# Design review: a minibinder against a Bowmanella cytoplasmic protein

The target was a cytoplasmic protein from Bowmanella, or possibly one domain of it.

Target sequence: MQLAVNELKVRSKKLLKEIREGQMPSWLSQSPHVQNEDWQLKHCQTLLARRLGFKDWHHAKQVLSGSLPLEQGADFGTFWYENACGSLVNLWFAHYAQAREMLSDPRYCLYPYKHQFVVAEPVYADILGLPAPDTFDWQRLSRNLLEGYPSEAWDKLALVRLEYKLGRITGC

The site centred on a target strand, Leu91 to Phe93, with Ser87 and Val89 on one side, the loop residues Ala94 and His95 on the other, and Gln116 nearby. It offered both hydrophobic side chains and backbone groups available for hydrogen bonding. The starting design, a helical minibinder of 68 residues, met this surface with its third and fourth helices.

Starting sequence: MTIEEQLEKLVEMSREELMALSFEEKAEAFKIFNEVYFELVKEGDTEAIEIFKVKGNRVRSILTEDDQ

Folding the sequences together gives this model.
């Protein structure tokens, strides 16, 4: 899986260039402790990783490159969640097997949230900037971001999600 | 105990009590919320669904903080 992780690397380099040219993004300029540091690539990588809902750069790279171990309790961070999702009635599960059973209804998709599982209707995907669940990439994943990890279809959806969350490449 | 009474009990639990739930007790709590939601959808009562969301929001938020 290379699309999402490579895009994140590109955006980290662009952020660094913009900061060094005096163009601090508004969401970053509201963090005073950051403005007192000598900016390097590793700092930009960490900031963007956290903005995407990962703990740090290592976590983001592990998840987005397809290297996250899927043993019980795998941590996907909050990458597949937005605050607006909290206004929905989502189906929450601590047990993967119970969440997976809900996918017999073709309306539902399964999303990781930290070590837990969310099953939700199509409006959840829309909030994340994702295509409708009946699209090709969702169908290749069987609407399941756990069981479909890692894969080319997962990587394509992760890129779409990443681009939605971070915005256009020309405007950080 | 009815599913509504189980939900009410959950809604009135303190943060400390909710954080102390075992993994299996947390799984049961999510199941209770899911079952109440499905019953409200069957009834088609949109206003009751909105009240359900507001009433349970604190508990669901706390239970999703603990990923152990």
């Amino acid at each position: 899986m290379q699309l999402a992780v490579n895009e994140l690397k590109v955006r980290s380099k662009k952020l660094l260039k913009e900061i060094r040219e005096g163009q601090m993004p508004s969401w970053l300029s509201q963090s005073p402790h950051v403005q007192n540091e000598d900016w390097q690539l590793k700092h930009c990588q960490t900031l963007l990783a956290r903005r995407l809902g990962f703990k740090d750069w290592h976590h983001a790279k592990q998840v987005l490159s397809g290297s996250l171990p899927l043993e019980q309790g795998a941590d996907f961070g909050t990458f597949w969640y937005e605050n607006a999702c909290g206004s929905l009635v989502n189906l929450w599960f601590a047990h993967y097997a119970q969440a997976r059973e809900m996918l017999s209804d073709p309306r539902y998709c399964l999303y990781p949230y930290k070590h837990q599982f969310v099953v939700a209707e199509p409006v959840y995907a829309d909030i994340l900037g994702l295509p409708a669940p009946d699209t090709f990439d969702w169908q290749r994943l069987s609407r399941n971001l756990l069981e479909g990890y890692p894969s080319e279809a997962w990587d394509k959806l992760a890129l779409v999600r990443l681009e939605y969350k971070l915005g256009r490449i020309t405007g950080c | 105990m009815t599913i509504e009474e189980q939900l009410e009990k959950l809604v009135e639990m303190s943060r400390e009590e909710l954080m102390a739930l075992s993994f299996e007790e947390k799984a049961e709590a999510f199941k209770i919320f899911n079952e109440v939601y499905f019953e409200l959808v069957k009834e088609g009562d949109t206003e009751a669904i909105e009240i359900f969301k507001v009433k349970g929001n604190r508990v669901r938020s706390i239970l999703t903080e603990d990923d152990q």

Each mutant was made from the baseline, meaning the best design up to that point, and compared with it. All structures and outcomes described here were computed predictions, with no experimental testing.

## 1. Phe23 to His

Phe23, in the binder's third helix, rested against target Ala94 and His95. Replacing it with His was predicted to diminish binding, and the starting design remained the baseline.

His23 touched Ala94 and hydrogen-bonded to its backbone, but left His95, against which binder Ala27 now packed. The smaller, more polar ring may have covered this target loop less well, at a cost the new contacts did not repay.

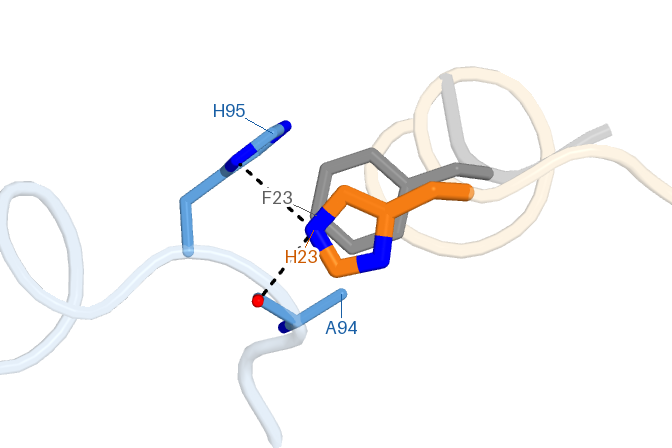
Binder Phe23 to His beside target Ala94 and His95, with the old side chain in gray, the new one in orange and target residues in blue. These views use one predicted model apiece and draw its polar contacts as dashes; a bond that most other predictions lack is treated as absent in the text.

## 2. Glu65 to Gly

Glu65, in the loop after the binder's fourth helix, only grazed target Lys114. Its substitution by Gly was predicted to boost binding, and this mutant became the baseline.

The backbone of Gly65 hydrogen-bonded to Lys114. Binder Asp66 gained a hydrogen bond to target Tyr113, while binder Tyr37 and Arg60 settled against target Leu91 and Trp92, respectively. The backbone of binder Leu63 lost its bond to target Gln116. Glycine allows backbone conformations that other residues resist, which may have let the tail lie more favorably along the target.

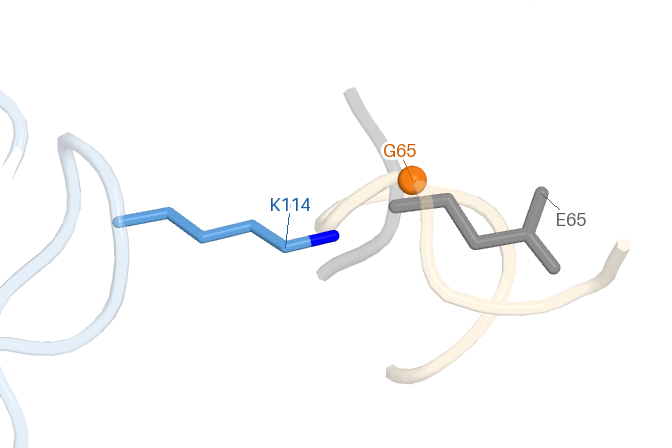
Binder Glu65 to Gly, shown with target Lys114.

## 3. Phe23 to Tyr

This substitution added a hydroxyl to binder Phe23, the ring lying against target Ala94 and His95. It was predicted to be deleterious and was not kept.

Tyr23 preserved both contacts and added a hydrogen bond to the Ala94 backbone, so the contacts alone did not explain the result. One possibility is that removing water from the hydroxyl cost more than the new bond returned.

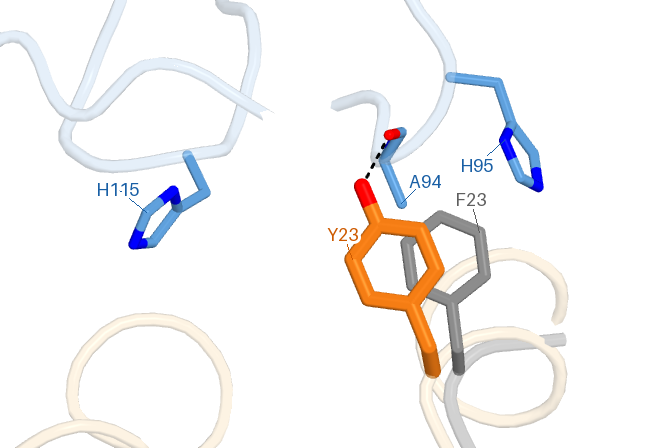
Binder Phe23 to Tyr, shown with target Ala94, His95 and His115.

## 4. Lys31 to Gly

Lys31, in the binder's third helix, made only marginal contact with target Gln98. Changing it to Gly was predicted to be neutral, and the baseline kept Lys.

Gly31 had no consistent contact with the target. The lysine side chain apparently contributed little, and even glycine's usual cost within a helix was not evident.

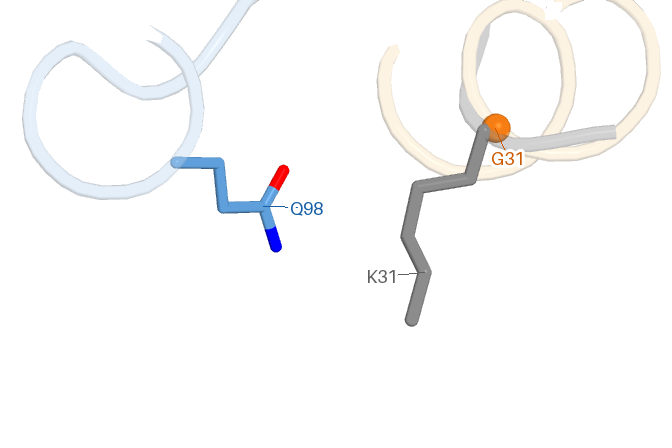
Binder Lys31 to Gly, shown with target Gln98.

## 5. Glu24 to Lys, Asn34 to Glu and Lys53 to Leu

Three hydrogen-bonding binder residues changed together. In the third helix, Glu24, bonded to target His95, became Lys, and Asn34, which touched target Leu91 and bonded to the Trp92 backbone, became Glu. In the fourth, Lys53, which bonded to the backbone of target Ser87 and lay against Leu88 and Val89, became Leu. The combination was predicted to diminish binding greatly and was discarded.

The mutant could not be placed reliably on the target. Leucine's side chain cannot hydrogen-bond, glutamate lacks asparagine's donor group, and Lys24 reversed a charge. Any of these could have mattered.

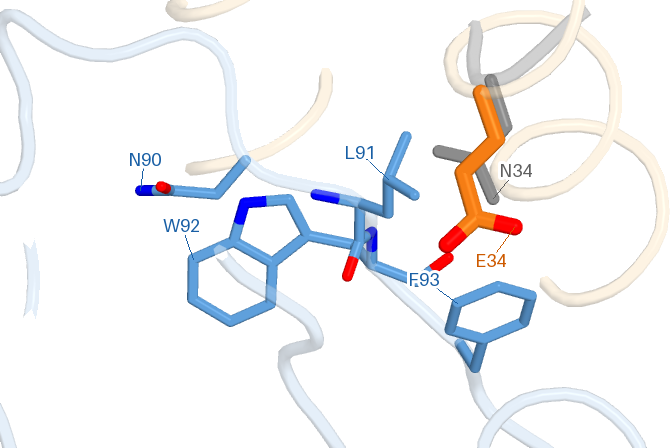
Binder Asn34 to Glu, overlaid on the baseline pose, with target Asn90, Leu91, Trp92 and Phe93.

## 6. Phe30 to Lys, Lys53 to Arg and Asp66 to Ser

Binder Phe30, which sat in the third helix against target Trp92, Phe93, Ala94 and Gln116, became Lys. Binder Lys53, the partner of the target Ser87 backbone, became Arg. In the binder's tail, Asp66, which hydrogen-bonded to target Tyr113 and formed a salt bridge with Lys114, became Ser. This mutant was predicted to be strongly deleterious, and the baseline stood.

No dependable bound arrangement emerged. Putting a charge on the aromatic patch and removing the tail's carboxylate were both plausible causes, although neither was tested alone and Arg53 could also have contributed.

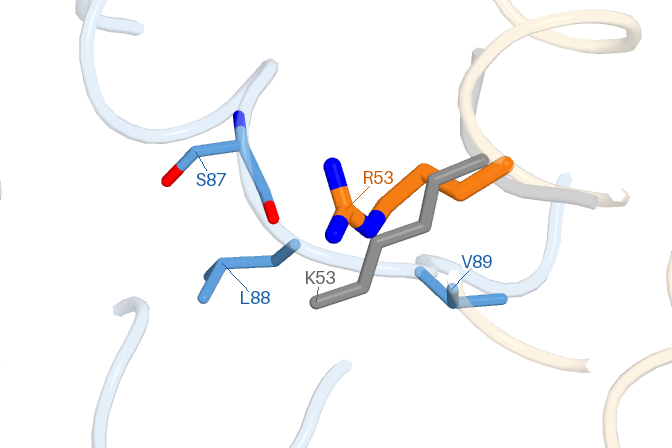
Binder Lys53 to Arg, overlaid on the baseline pose, with target Ser87, Leu88 and Val89.

## 7. Tyr37 to His

Tyr37, in the binder's third helix, covered target Val89 and Leu91. With His in its place, predicted binding was essentially unchanged, so Tyr stayed.

His37 touched the same residues, suggesting that a smaller, more polar ring could provide adequate packing here.

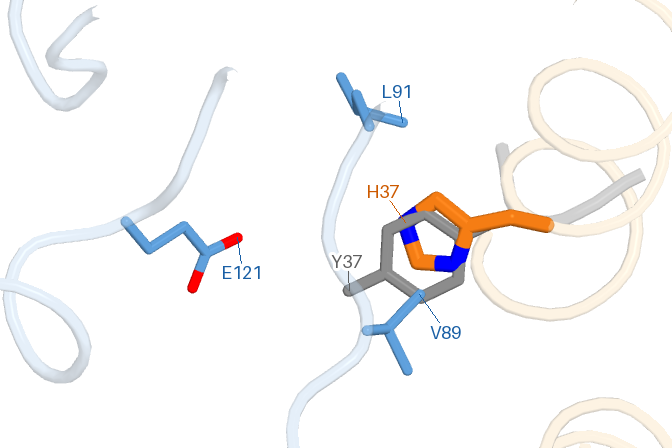
Binder Tyr37 to His, shown with target Val89, Leu91 and Glu121.

## 8. Leu7 to Phe

Leu7 lay in the binder's first helix and had no lasting contact with the target. The substitution to Phe was predicted to be beneficial and was carried forward.

Phe7 also stayed off the target, so the contacts offered no explanation. The larger side chain might have altered packing among the binder's own helices.

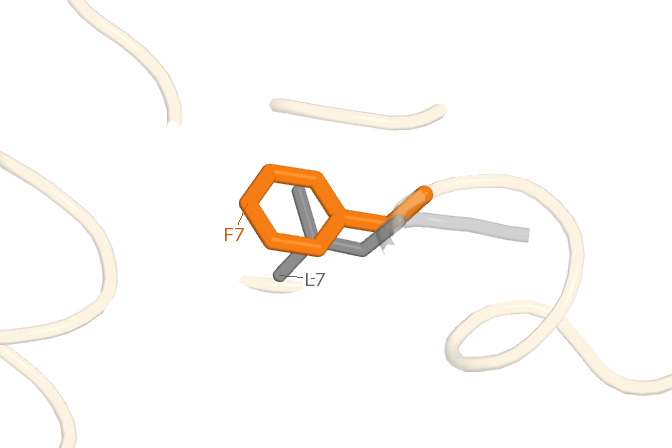
Binder Leu7 to Phe, with no target residue close enough to be drawn.

## 9. Phe23 to Tyr, Phe30 to Leu and Asn34 to Val

All three substitutions fell in the binder's third helix. Tyr replaced Phe23 at target Ala94 and His95, Leu replaced Phe30 on the patch around target Trp92 and Phe93, and Val replaced Asn34 at target Leu91 and the Trp92 backbone. Together they were predicted to diminish binding sharply, and none was retained.

The binder's position became uncertain. Tyr23 had been unfavorable alone on an earlier baseline, Leu30 offered less surface than a ring, and Val34 could not make the side-chain hydrogen bond. These costs may have accumulated, but their shares were unknown.

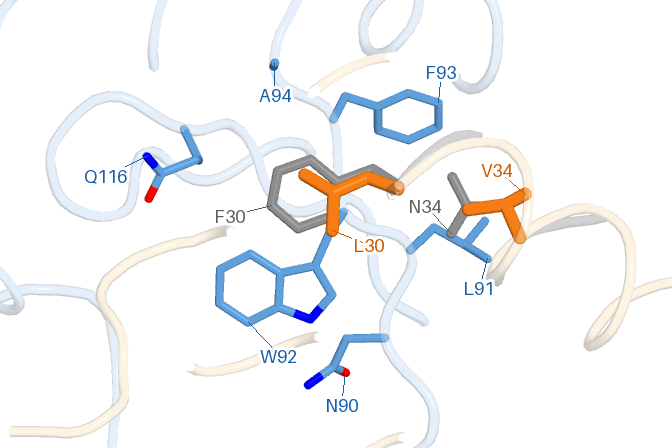
Binder Asn34 to Val and Phe30 to Leu, overlaid on the baseline pose, with target Asn90 through Ala94 and Gln116.

## 10. Phe23 to His

Binder Phe23, still against target Ala94 and His95, was changed to His on a baseline that now carried Gly65 and Phe7. The substitution was again predicted to be deleterious, and Phe remained.

As in the first mutant, His23 touched Ala94 and bonded to its backbone, leaving His95 to binder Ala27. The repetition supported the idea that this arrangement was a poor exchange for a ring spanning both target residues.

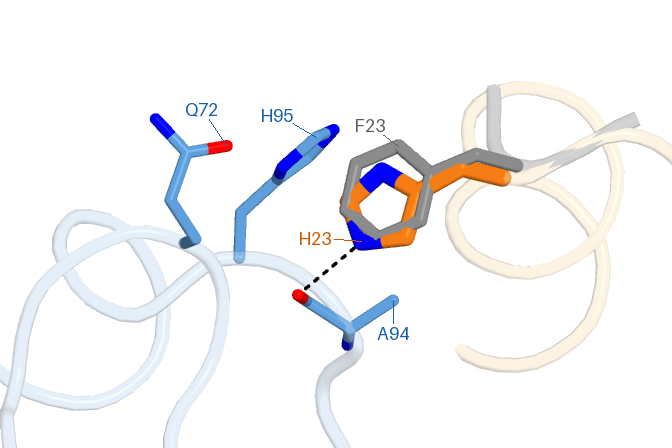
Binder Phe23 to His, shown with target Gln72, Ala94 and His95.

## 11. Phe30 to Arg, Arg60 to Met and Leu63 to Glu

Binder Phe30, in contact with target Trp92, Phe93, Ala94 and Gln116, became Arg. In the binder's fourth helix, Arg60, which leaned on target Trp92, became Met, and Leu63, by now without a stable target contact, became Glu. The set was predicted to be highly deleterious and was dropped.

The modelled complex was too uncertain to assign contacts. Every mutant that replaced Phe30 had fared this way, consistent with a central role for its ring, but each also carried other substitutions.

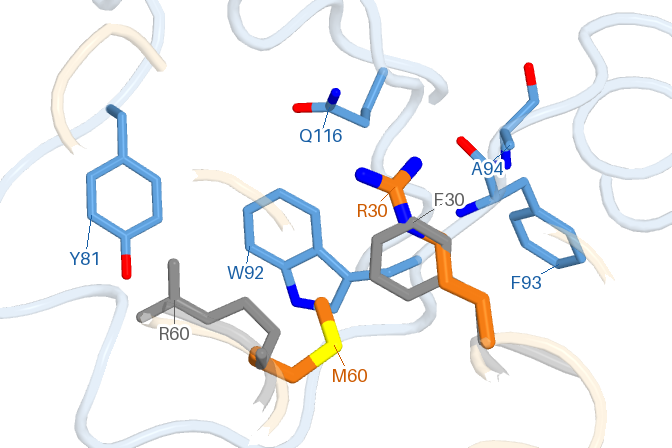
Binder Phe30 to Arg and Arg60 to Met, overlaid on the baseline pose, with target Tyr81, Trp92, Phe93, Ala94 and Gln116.

## 12. Phe38 to Leu

Phe38, in the binder's third helix, touched target Leu91 and Met102. Exchanging it for Leu was predicted to boost binding, giving a new baseline.

Leu38 kept Leu91 but no longer reached Met102. Farther away, binder Thr64 gained a backbone hydrogen bond to target Gln116, while losing one to Lys114 and its packing against Tyr113 and Gln116. These changes did not clearly account for the gain, though a smaller hydrophobic side chain may have let the helix sit more comfortably.

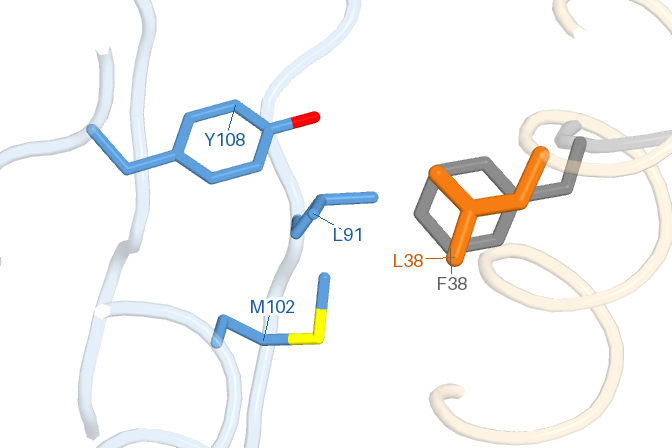
Binder Phe38 to Leu, shown with target Leu91, Met102 and Tyr108.

## 13. Phe23 to Gly

Changing binder Phe23 to Gly removed the side chain that covered target Ala94 and His95. This was predicted to diminish binding, and the baseline was unchanged.

Gly23 made no persistent target contact, and neighboring Glu24 lost its hydrogen bond to target His95. The ring probably helped hold this end of the helix against the loop, and glycine may also have loosened the helix itself.

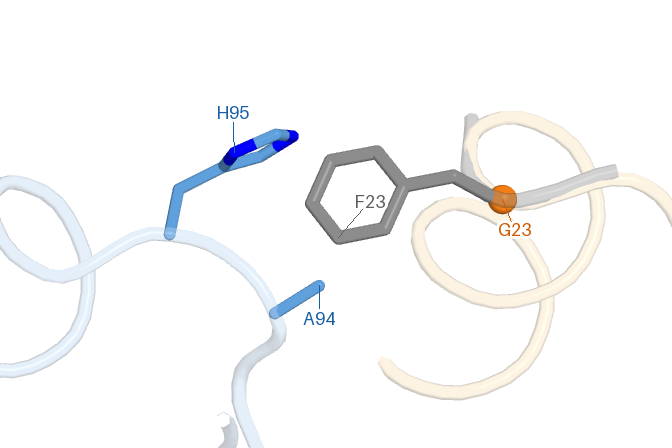
Binder Phe23 to Gly, shown with target Ala94 and His95.

## 14. Leu10 to Val, Lys31 to Leu and Phe33 to Arg

Leu10 in the binder's first helix became Val, while Lys31 and Phe33 in the third became Leu and Arg. None of the old residues consistently touched the target in the baseline. The combination was predicted to be beneficial, and all three substitutions were carried forward.

Leu31 packed against target Phe93 and Gln98, and Arg33 hydrogen-bonded to the backbone of target Val89 and Asn90. Val10 remained outside the interface. Binder Asp66 formed a salt bridge with target Lys114, binder Thr64 traded its backbone bond to target Gln116 for packing, and binder Tyr37 lost contact with target Leu91.

Leucine suits an aromatic neighbor, and arginine can donate hydrogen bonds to several backbone carbonyls at once. Both plausibly helped, but no single substitution could be credited.

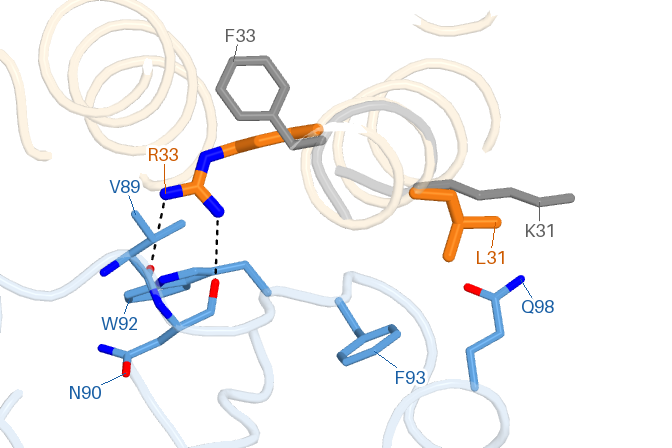
Binder Phe33 to Arg and Lys31 to Leu, shown with target Val89, Asn90, Trp92, Phe93 and Gln98.

## 15. Phe23 to His

In the updated baseline, binder Phe23 still lay against target Ala94 and His95. Its replacement by His was predicted to be neutral this time, and Phe was retained.

His23 now packed against both residues without bonding to the Ala94 backbone, and binder Ala27 also touched His95. Behaving more like Phe may have spared it the earlier penalty, or the broader interface may have made this position less sensitive.

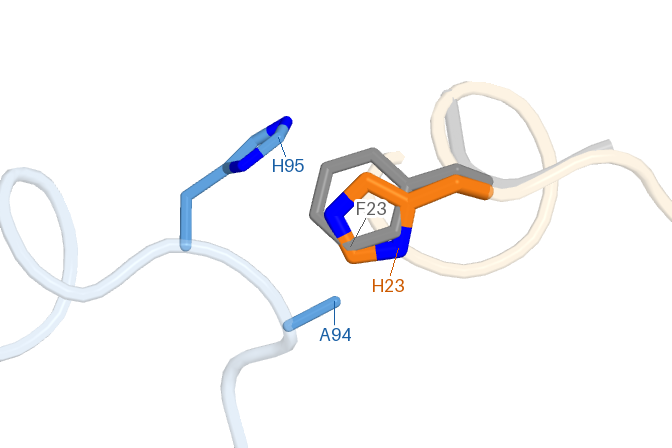
Binder Phe23 to His, shown with target Ala94 and His95.

## 16. Met19 to Arg

Met19, in the binder's second helix, had no regular partner on the target. Substituting Arg made no appreciable difference to predicted binding, and the baseline kept Met.

Arg19 likewise found no partner, which probably explained why the added charge was tolerated.

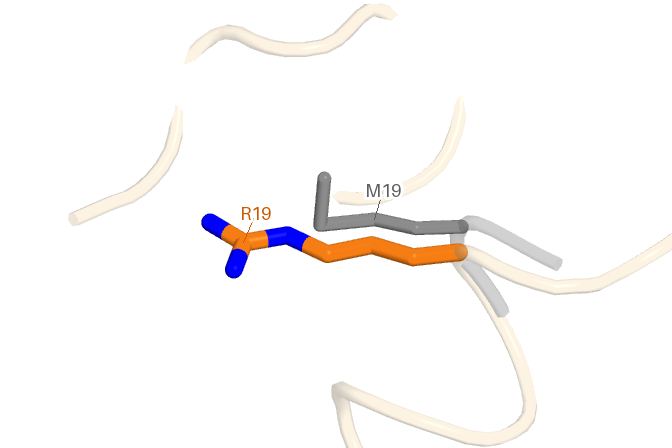
Binder Met19 to Arg, with no target residue near enough to be drawn.

## 17. Phe23 to Ile, Arg60 to Glu and Gly65 to Val

Ile replaced binder Phe23 at target Ala94 and His95, Glu replaced binder Arg60 at target Trp92, and Val replaced binder Gly65, which by now only brushed target Lys114. The mutant was predicted to diminish binding severely and was not adopted.

Glu60 packed against Trp92 and hydrogen-bonded to it, but neither Ile23 nor Val65 held a target contact. Binder Arg33 and Lys53 lost their bonds to the backbone of target Val89 and Ser87, respectively, and binder Thr64 came away from target Gln116. Such scattered losses suggested that the binder had shifted, perhaps because branched side chains fitted poorly at positions 23 and 65, or because the charge at 60 was reversed.

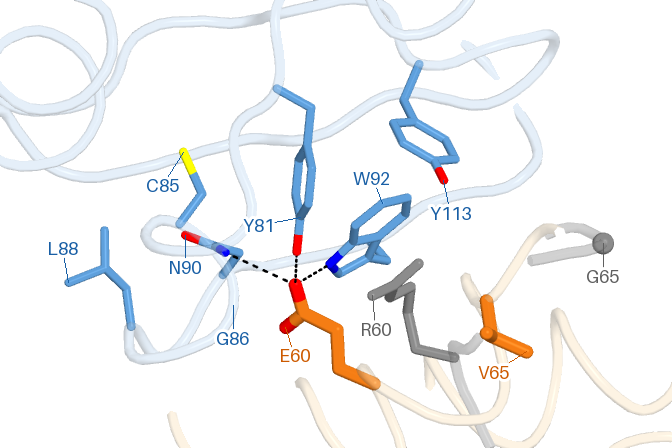
Binder Arg60 to Glu and Gly65 to Val, with target residues including Tyr81, Asn90, Trp92 and Tyr113.

## The resulting design

The best design was mutant 14, predicted to bind far better than the start. It carried Leu7 to Phe, Leu10 to Val, Lys31 to Leu, Phe33 to Arg, Phe38 to Leu and Glu65 to Gly, and its interface was modelled with confidence.

Final sequence: MTIEEQFEKVVEMSREELMALSFEEKAEAFLIRNEVYLELVKEGDTEAIEIFKVKGNRVRSILTGDDQ

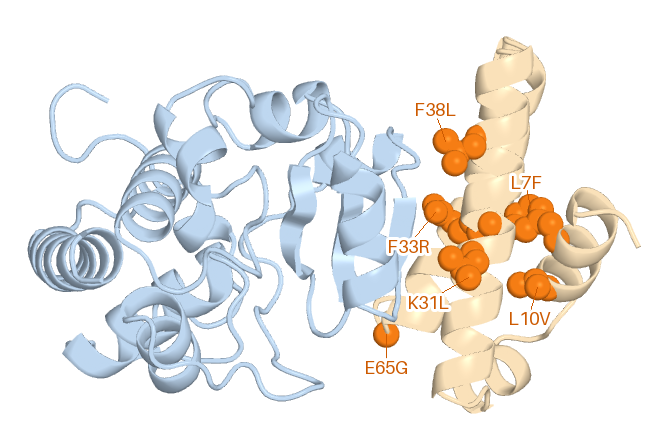
The whole final complex, with the target in pale blue, the binder in pale orange and side chains that differ from the start as orange spheres.

## What this target wants from a binder

The predictions favored hydrophobic cover along the target's Val89 to His95 stretch. Binder Phe30 lay on Trp92 and Phe93, Leu31 on Phe93, Leu38 on Leu91, and Tyr37 and Phe52 on Val89, with binder Arg60 and Thr64 also against Trp92. Leu was preferred to Phe at position 38, while position 37 accepted His. At position 23, Phe was the most dependable cover for target Ala94 and His95: Tyr and Gly were unfavorable, and His was at best neutral.

Around this packing, the favored design placed hydrogen-bond donors against the target backbone: binder Arg33 at Val89 and Asn90, Asn34 at Trp92, Lys53 at Ser87, and Asn57 at Gly86. Acidic side chains served at the edges, with binder Glu24 at target His95 and binder Asp66 at target Tyr113 and Lys114. Gly was favored at position 65 in the tail, as was Phe at position 7, away from the interface.

The predictions argued against changing several contact residues together, notably in sets that removed Phe30 or the hydrogen-bonding side chains, although the individual costs were not isolated. They also argued against trading a well-seated nonpolar ring for an extra hydrogen bond, an exchange that never improved predicted binding at position 23.